Researcher: The target is an MmcQ/YjbR family DNA-binding protein from Archangium, possibly just one domain of it: MKWPQLVKLGRELPEVSEGIWYRTPSLQVKKKHFVRLKEDGQSVVFVLESVDAQQFLIKALPKVFFITPHYEGWPAVLARLSKLSVKEARLRLRHAWLQKAPKKLISLLPPK

The starting nanobody, numbered sequentially along its chain, is: QVQLVESGGGLVQAGGSLRLSCAASGRTSSIKAMGWFRQAPGKERESVAAIELKNGHPHYADSVKGRFTISRDNSKNTVYLQMNSLKPEDTAVYYCAATKDFFAWNVEEYDYWGQGTQVTVSS

Backbone model:
Amino acid sequence: MKWPQLVKLGRELPEVSEGIWYRTPSLQVKKKHFVRLKEDGQSVVFVLESVDAQQFLIKALPKVFFITPHYEGWPAVLARLSKLSVKEARLRLRHAWLQKAPKKLISLLPPK
Amino acid sequence: QVQLVESGGGLVQAGGSLRLSCAASGRTSSIKAMGWFRQAPGKERESVAAIELKNGHPHYADSVKGRFTISRDNSKNTVYLQMNSLKPEDTAVYYCAATKDFFAWNVEEYDYWGQGTQVTVSS
């Protein structure tokens, strides 16, 4: 998919807005960044719940998910937009949003 | 439980330079990034510069890029802001901040704050 499509999916979540993180587009919940577009315009960074989740995604879907040395040991993963399905995008957006959203907003999410 | 103490503010003429310092103390092991913010009278606090403590990667607001340099000394838990080619528009209270978040930029993403140091640039 492309960044504008990912933005539409992200706006399905409560209180999501677009912003700039450093110099690239991002998605925010209450001004906290949970997804950013990389400078190449071809990949995105998702915040994750753990480094274990990072390693799992890279192993399970290596054509979609990867890291660079910058993200090693941090709870985040890069995804190739051209390889990212709508189903996987919704899952990654929901998990990233949960890491940054205020607790009272979490109760507004539908189950699963 | 993180205390931040800024120093190095003052009065300087336009075109001049100042160097700000921020010493962190307390439970600093969880801090992933530090940054500088500023607030002019009647304006919202804005991001100026940030540095990732693990790898030393700096980030700058467009308004200061090329004039300001953020740096760190991890052995002293201290970050610096070298401010060159100062303009009257740079007049503000400058705040040091620290965060446990890896990807922080916005004010809302910073957990700990210093009391601020005044920088005044006269024309």

Modeller: Every structure and binding effect here is a computed prediction, not a measurement.

Researcher: Take F102I, F103W and E108D in the binder's CDR3. F102 rests on target W74 and E108 on target K31. F103 lies against target W21, Y71 and A76, with a backbone hydrogen bond to W21. Summarise the predicted consequence for binding.

Modeller: Reduced binding, so the starting design stays the baseline. No reliable pose emerges. Reshaping adjacent aromatic residues may spoil the fit, but no edit can be singled out.

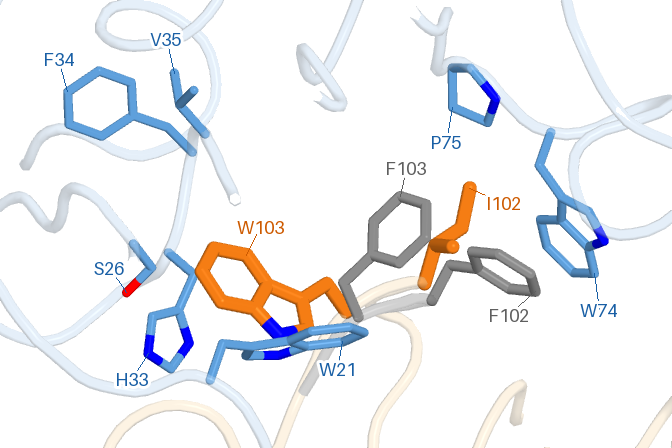
F103W and F102I laid onto the baseline pose near target W21, H33 and W74, with old side chains gray, new ones orange and target residues blue. In every panel, a dashed line is a polar contact in that particular model; some don't hold up in repeat predictions, and the text doesn't count them.

Researcher: Does A104L weaken or strengthen predicted binding? This CDR3 alanine only grazes target W21 and Y22.

Modeller: It weakens it, and the binder's placement becomes uncertain. Leucine is considerably larger, so I infer there is little spare room beside those rings.

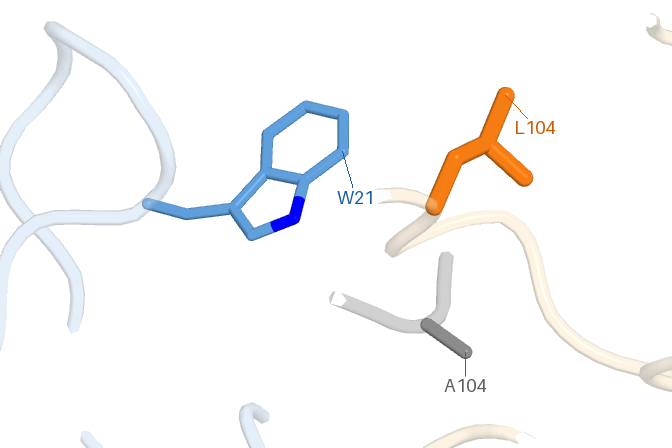
A104L beside target W21.

Researcher: Next, A104L comes with F103N and E109L. Binder E109 lies against target K32 and H33, hydrogen bonding to H33's side chain and backbone. Is affinity predicted to rise or fall?

Modeller: It falls, with no dependable pose. A104L is already unfavorable alone. Losing F103's ring and E109's hydrogen-bonding group could add to that, though their effects aren't separable.

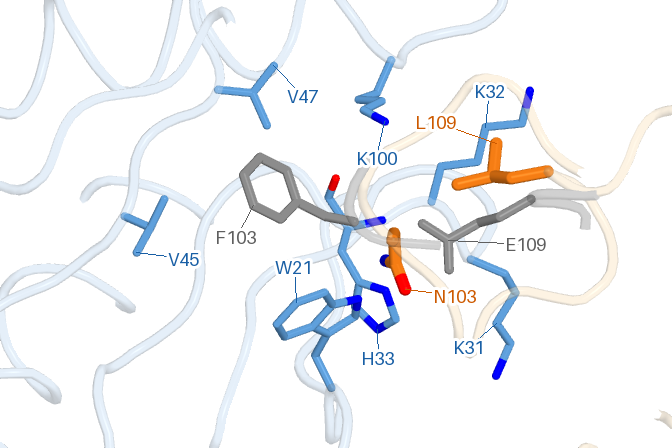
F103N and E109L laid onto the baseline pose near target W21, K32 and H33.

Researcher: Summarise the prediction for E52Q, F103W and E108N. E52, in the binder's CDR2, hydrogen bonds to target H70.

Modeller: Reduced binding, without a settled arrangement. Two acids become neutral amides while position 103 gains a larger ring. Lost charge or crowding could each be responsible.

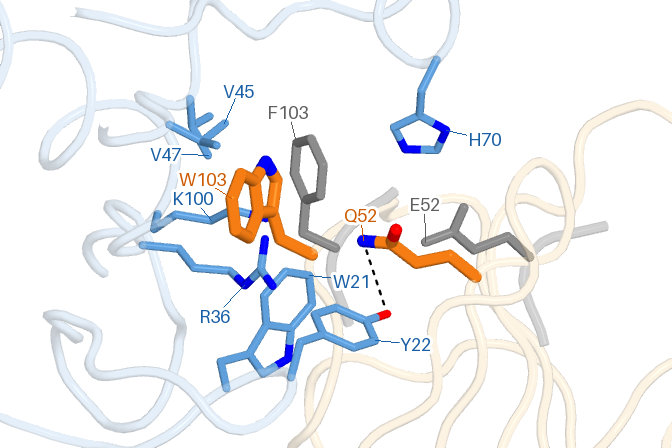
F103W and E52Q with target W21, Y22, V45, V47 and H70.

Researcher: Does F102L alone, changing the residue against target W74, weaken or strengthen modelled binding?

Modeller: Neither; it's about steady, and the baseline keeps F102. Leucine still meets W74, suggesting that a nonaromatic hydrophobe can serve here. Binder F103 trades packing on target W21 and Y71 for V45 and V47, while binder K54 loses its contact with W74.

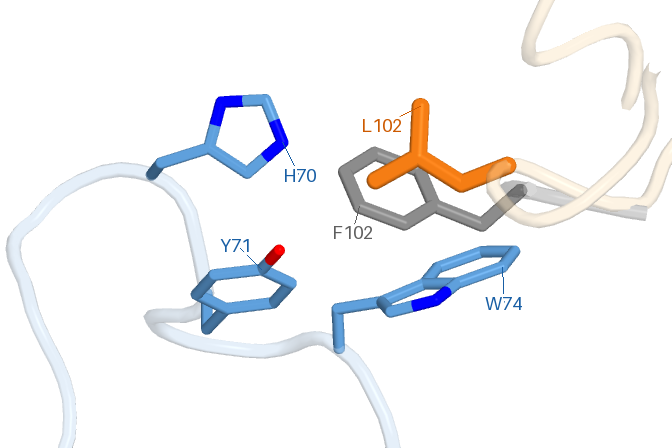
F102L with target H70, Y71 and W74.

Researcher: Explain whether E109Q, at the glutamate beside target K32 and H33, gains or loses predicted affinity.

Modeller: It loses affinity, and no convincing pose remains. Glutamine has nearly the same shape and can still hydrogen bond, but it is neutral. The negative charge probably matters on this lysine-rich part of the target.

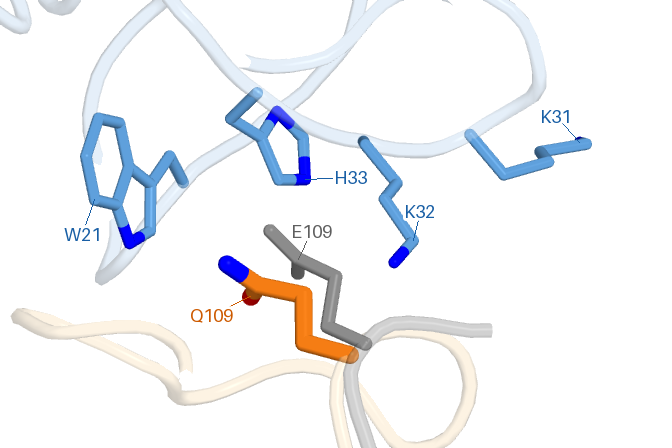
E109Q with target K31, K32 and H33.

Researcher: Summarise the expected effect of F102I, A104R and E108S, at the binder positions touching target W74, W21 and Y22, and K31, respectively.

Modeller: Reduced binding, with the pose unresolved. Arginine could crowd position 104, as leucine seems to, and the loop becomes more positive near target lysines. Neither explanation is isolated.

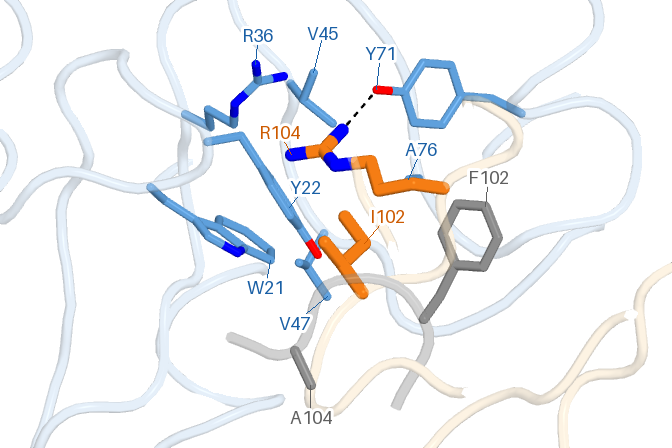
F102I and A104R with target W21, Y22, Y71 and A76.

Researcher: The binder's own K32, in CDR1, lies against target W74. Does K32I weaken or strengthen predicted binding?

Modeller: It strengthens it, and this variant becomes the baseline. Isoleucine keeps the W74 contact, plausibly covering the ring without bringing a charge along. Binder F103 also exchanges packing on target W21, Y71 and A76 for H33, F34 and V35, so the benefit may be partly indirect.

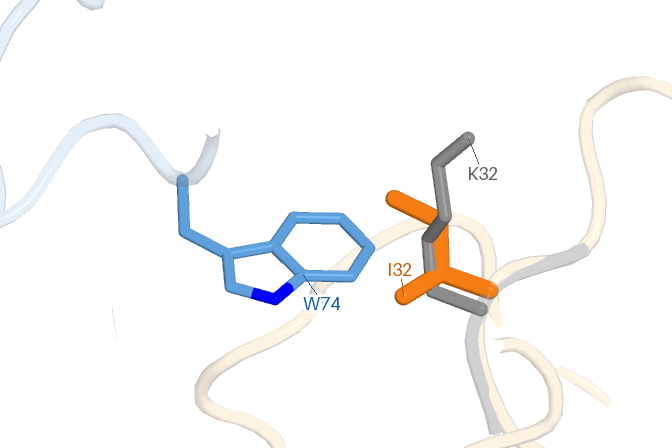
Binder K32I beside target W74.

Researcher: Now H59M, F103L and A104R. H59, in CDR2, touches target W21 and Y22, and A104 brushes W21. F103 sits among target H33, F34, V35, R36, V45 and V47. Is affinity expected to rise or fall?

Modeller: It falls sharply, and no trustworthy pose is found. Leucine may underfill the space around F103, but losing the histidine ring or enlarging position 104 could matter too.

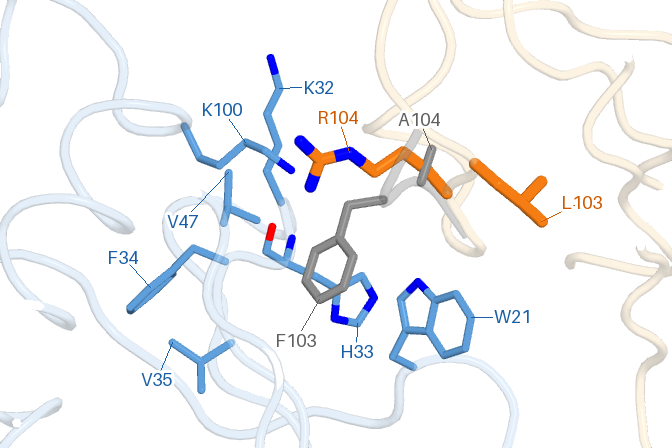
F103L and A104R laid onto the baseline pose near target W21, H33, F34 and V47.

Researcher: Summarise the prediction for I32F, P58W and N106V. Binder I32 touches target W74, and P58 in CDR2 has no consistent partner. N106 in CDR3 hydrogen bonds to target K31's backbone and to H33, which it also rests against.

Modeller: Enhanced binding, and all three edits enter the baseline. Binder F32 stays on W74, W58 reaches target Y22 and R23, and V106 lies against target K31 and K32.

The pose shifts as well. Binder E52 meets target W21, H57 meets Y22, and F102 gains a backbone hydrogen bond to K100. Binder E52 loses its bond to H70, H59 leaves Y22, and framework D62 loses its salt bridge with R23. Added nonpolar contact may outweigh those losses, but the credit belongs to the set.

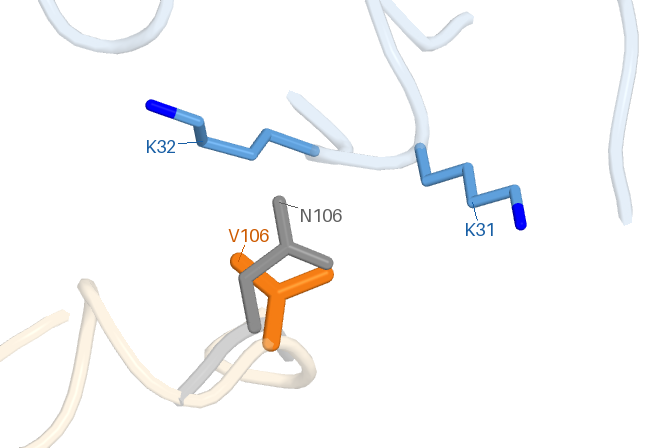
N106V near target K31 and K32, with the old binder laid onto the new pose.

Researcher: Binder E109 now rests on target K32 and forms a salt bridge with target K100. Does E109D weaken or strengthen modelled binding?

Modeller: It weakens it greatly. Aspartate forms a salt bridge with target K32 instead of K100. Binder V106 loses its contact with target K31, and E108 its packing on target K32. Aspartate is one carbon shorter, so together with E109Q this suggests that both reach and charge matter.

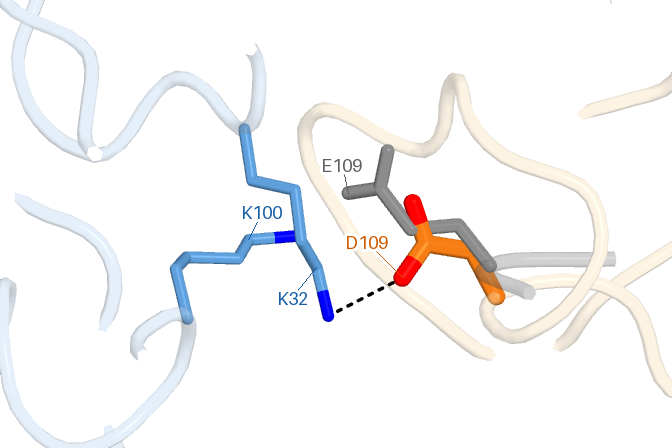
E109D with target K32 and K100.

Researcher: Consider W58K, F102P and E109P. Binder W58 covers target Y22 and R23, and E109 pairs with K100. F102 touches target Y71, W74, P75 and A76, with its backbone bond to K100. Does predicted affinity rise or fall?

Modeller: It falls steeply, leaving no credible pose. Proline restricts the backbone and lacks an amide hydrogen, so these edits may distort CDR3. Lysine also puts a positive charge near target R23. Any of these could contribute.

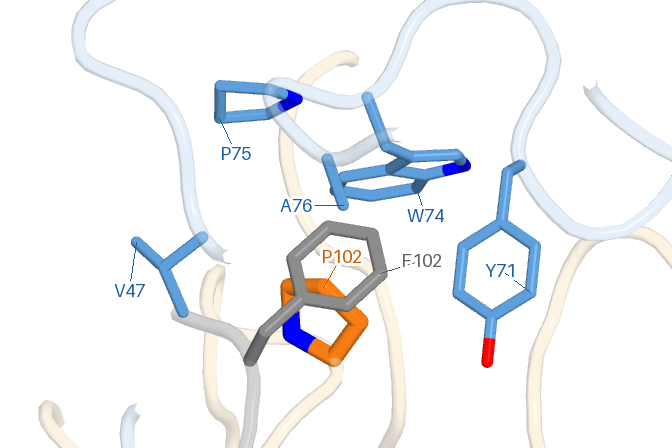
F102P with target Y71, W74, P75 and A76.

Researcher: Summarise the expected result of I31L, E52N and H57Y. Binder I31 in CDR1 skims target W74, E52 packs against and hydrogen bonds to W21, and H57 rests on Y22.

Modeller: Greatly reduced binding, with no clear placement. Asparagine may be too short to reach W21, or tyrosine too large beside Y22, but the edits can't be disentangled.

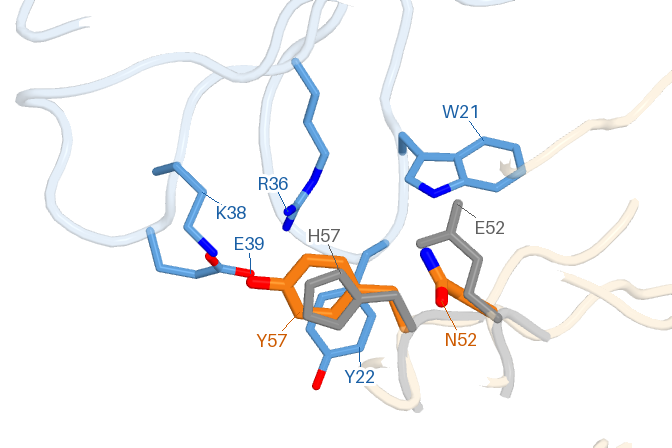
H57Y and E52N laid onto the baseline pose near target W21, Y22 and R36.

Researcher: Does combining S29Y, F32G and F103V weaken or strengthen predicted binding? In CDR1, S29 grazes target W74 and F32 lies against it. F103 nestles among target W21, H33 through R36, V45 and V47.

Modeller: It weakens it severely, and the pose is undetermined. Glycine has no side chain to cover W74, and valine offers much less surface than phenylalanine. Lost packing is plausible, though S29Y may contribute too.

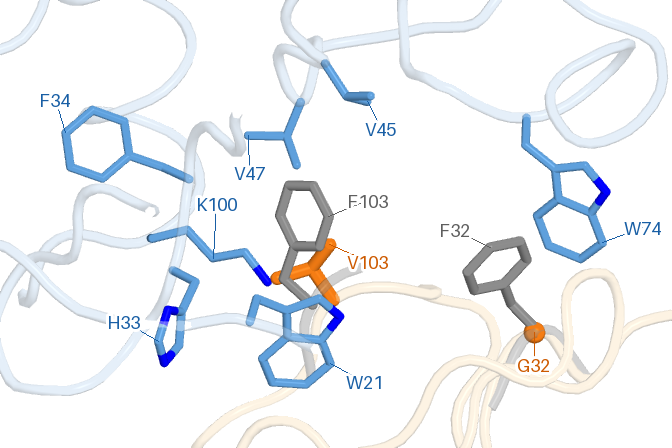
F103V and F32G laid onto the baseline pose near target W21, F34, V47 and W74.

Researcher: Explain whether E52F alone, at the glutamate hydrogen bonded to target W21, gains or loses predicted affinity.

Modeller: It loses a great deal, and no reliable complex forms in the prediction. Phenylalanine is bulkier and cannot make that hydrogen bond. The variants containing glutamine or asparagine here also fare poorly, consistent with a preference for glutamate, although both carry other edits.

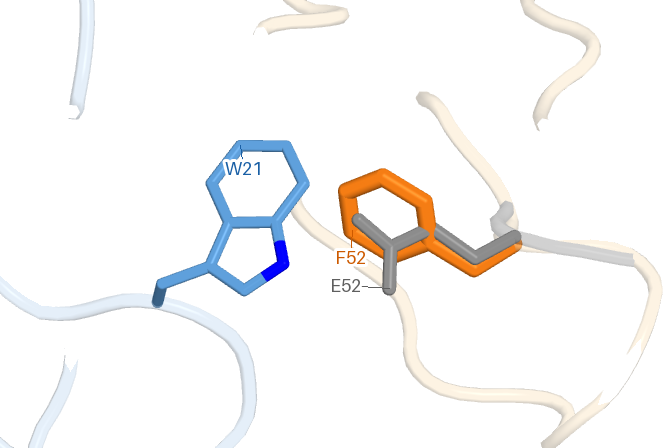
E52F laid onto the baseline pose beside target W21.

Researcher: Summarise the prediction for K54A. This CDR2 lysine makes only glancing contact with target P69, H70 and W74.

Modeller: Enhanced binding, so K54A joins the baseline. Alanine just brushes H70, and binder V106 loses its contact with target K31. These contacts don't explain the gain. Removing a flexible, charged side chain that did little packing may help.

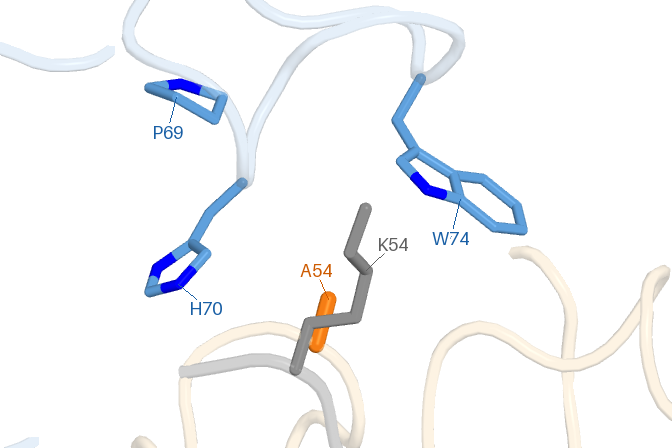
K54A with target P69, H70 and W74.

Researcher: Which design is best overall?

Modeller: The one carrying K32F, K54A, P58W and N106V, with a confidently modelled interface and far better predicted binding than the start: QVQLVESGGGLVQAGGSLRLSCAASGRTSSIFAMGWFRQAPGKERESVAAIELANGHWHYADSVKGRFTISRDNSKNTVYLQMNSLKPEDTAVYYCAATKDFFAWVVEEYDYWGQGTQVTVSS

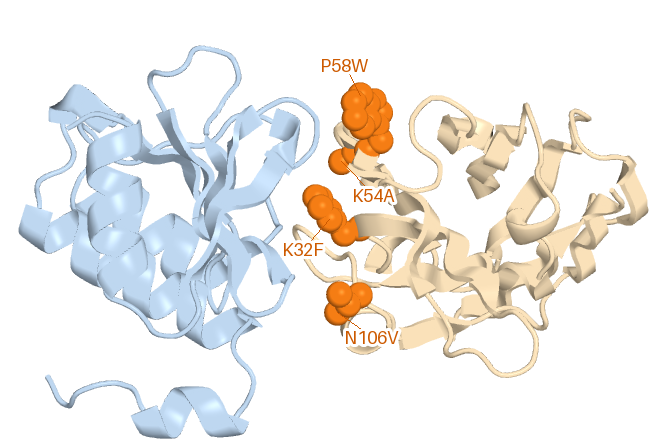
The whole final complex, with the target pale blue, the binder pale orange and side chains that differ from the start as orange spheres.

Researcher: What does this target want from a binder?

Modeller: The predictions favor hydrophobic packing flanked by well-placed acids. Binder F103 sits among target W21, H33 through R36, V45 and V47. Every variant replacing it fares worse, though none changes it alone. Binder F102 covers target V45, V47, Y71, W74 and A76, and leucine is tolerated there in the starting design. Position 32 favors a hydrophobe against target W74.

Binder W58 lies on target Y22 and R23, with a backbone hydrogen bond to Y22, and V106 lies on target K32, although their benefit is seen only together with F32. Binder E52, H59 and W105 gather around target W21. Among the acids, binder E108 pairs with target K32, and position 109 favors glutamate's full length and charge for reaching target K100.

The predictions favor keeping positions 54 and 104 small. They argue against lysine at binder positions 32 and 54, phenylalanine at 52, and shortening or neutralising E109.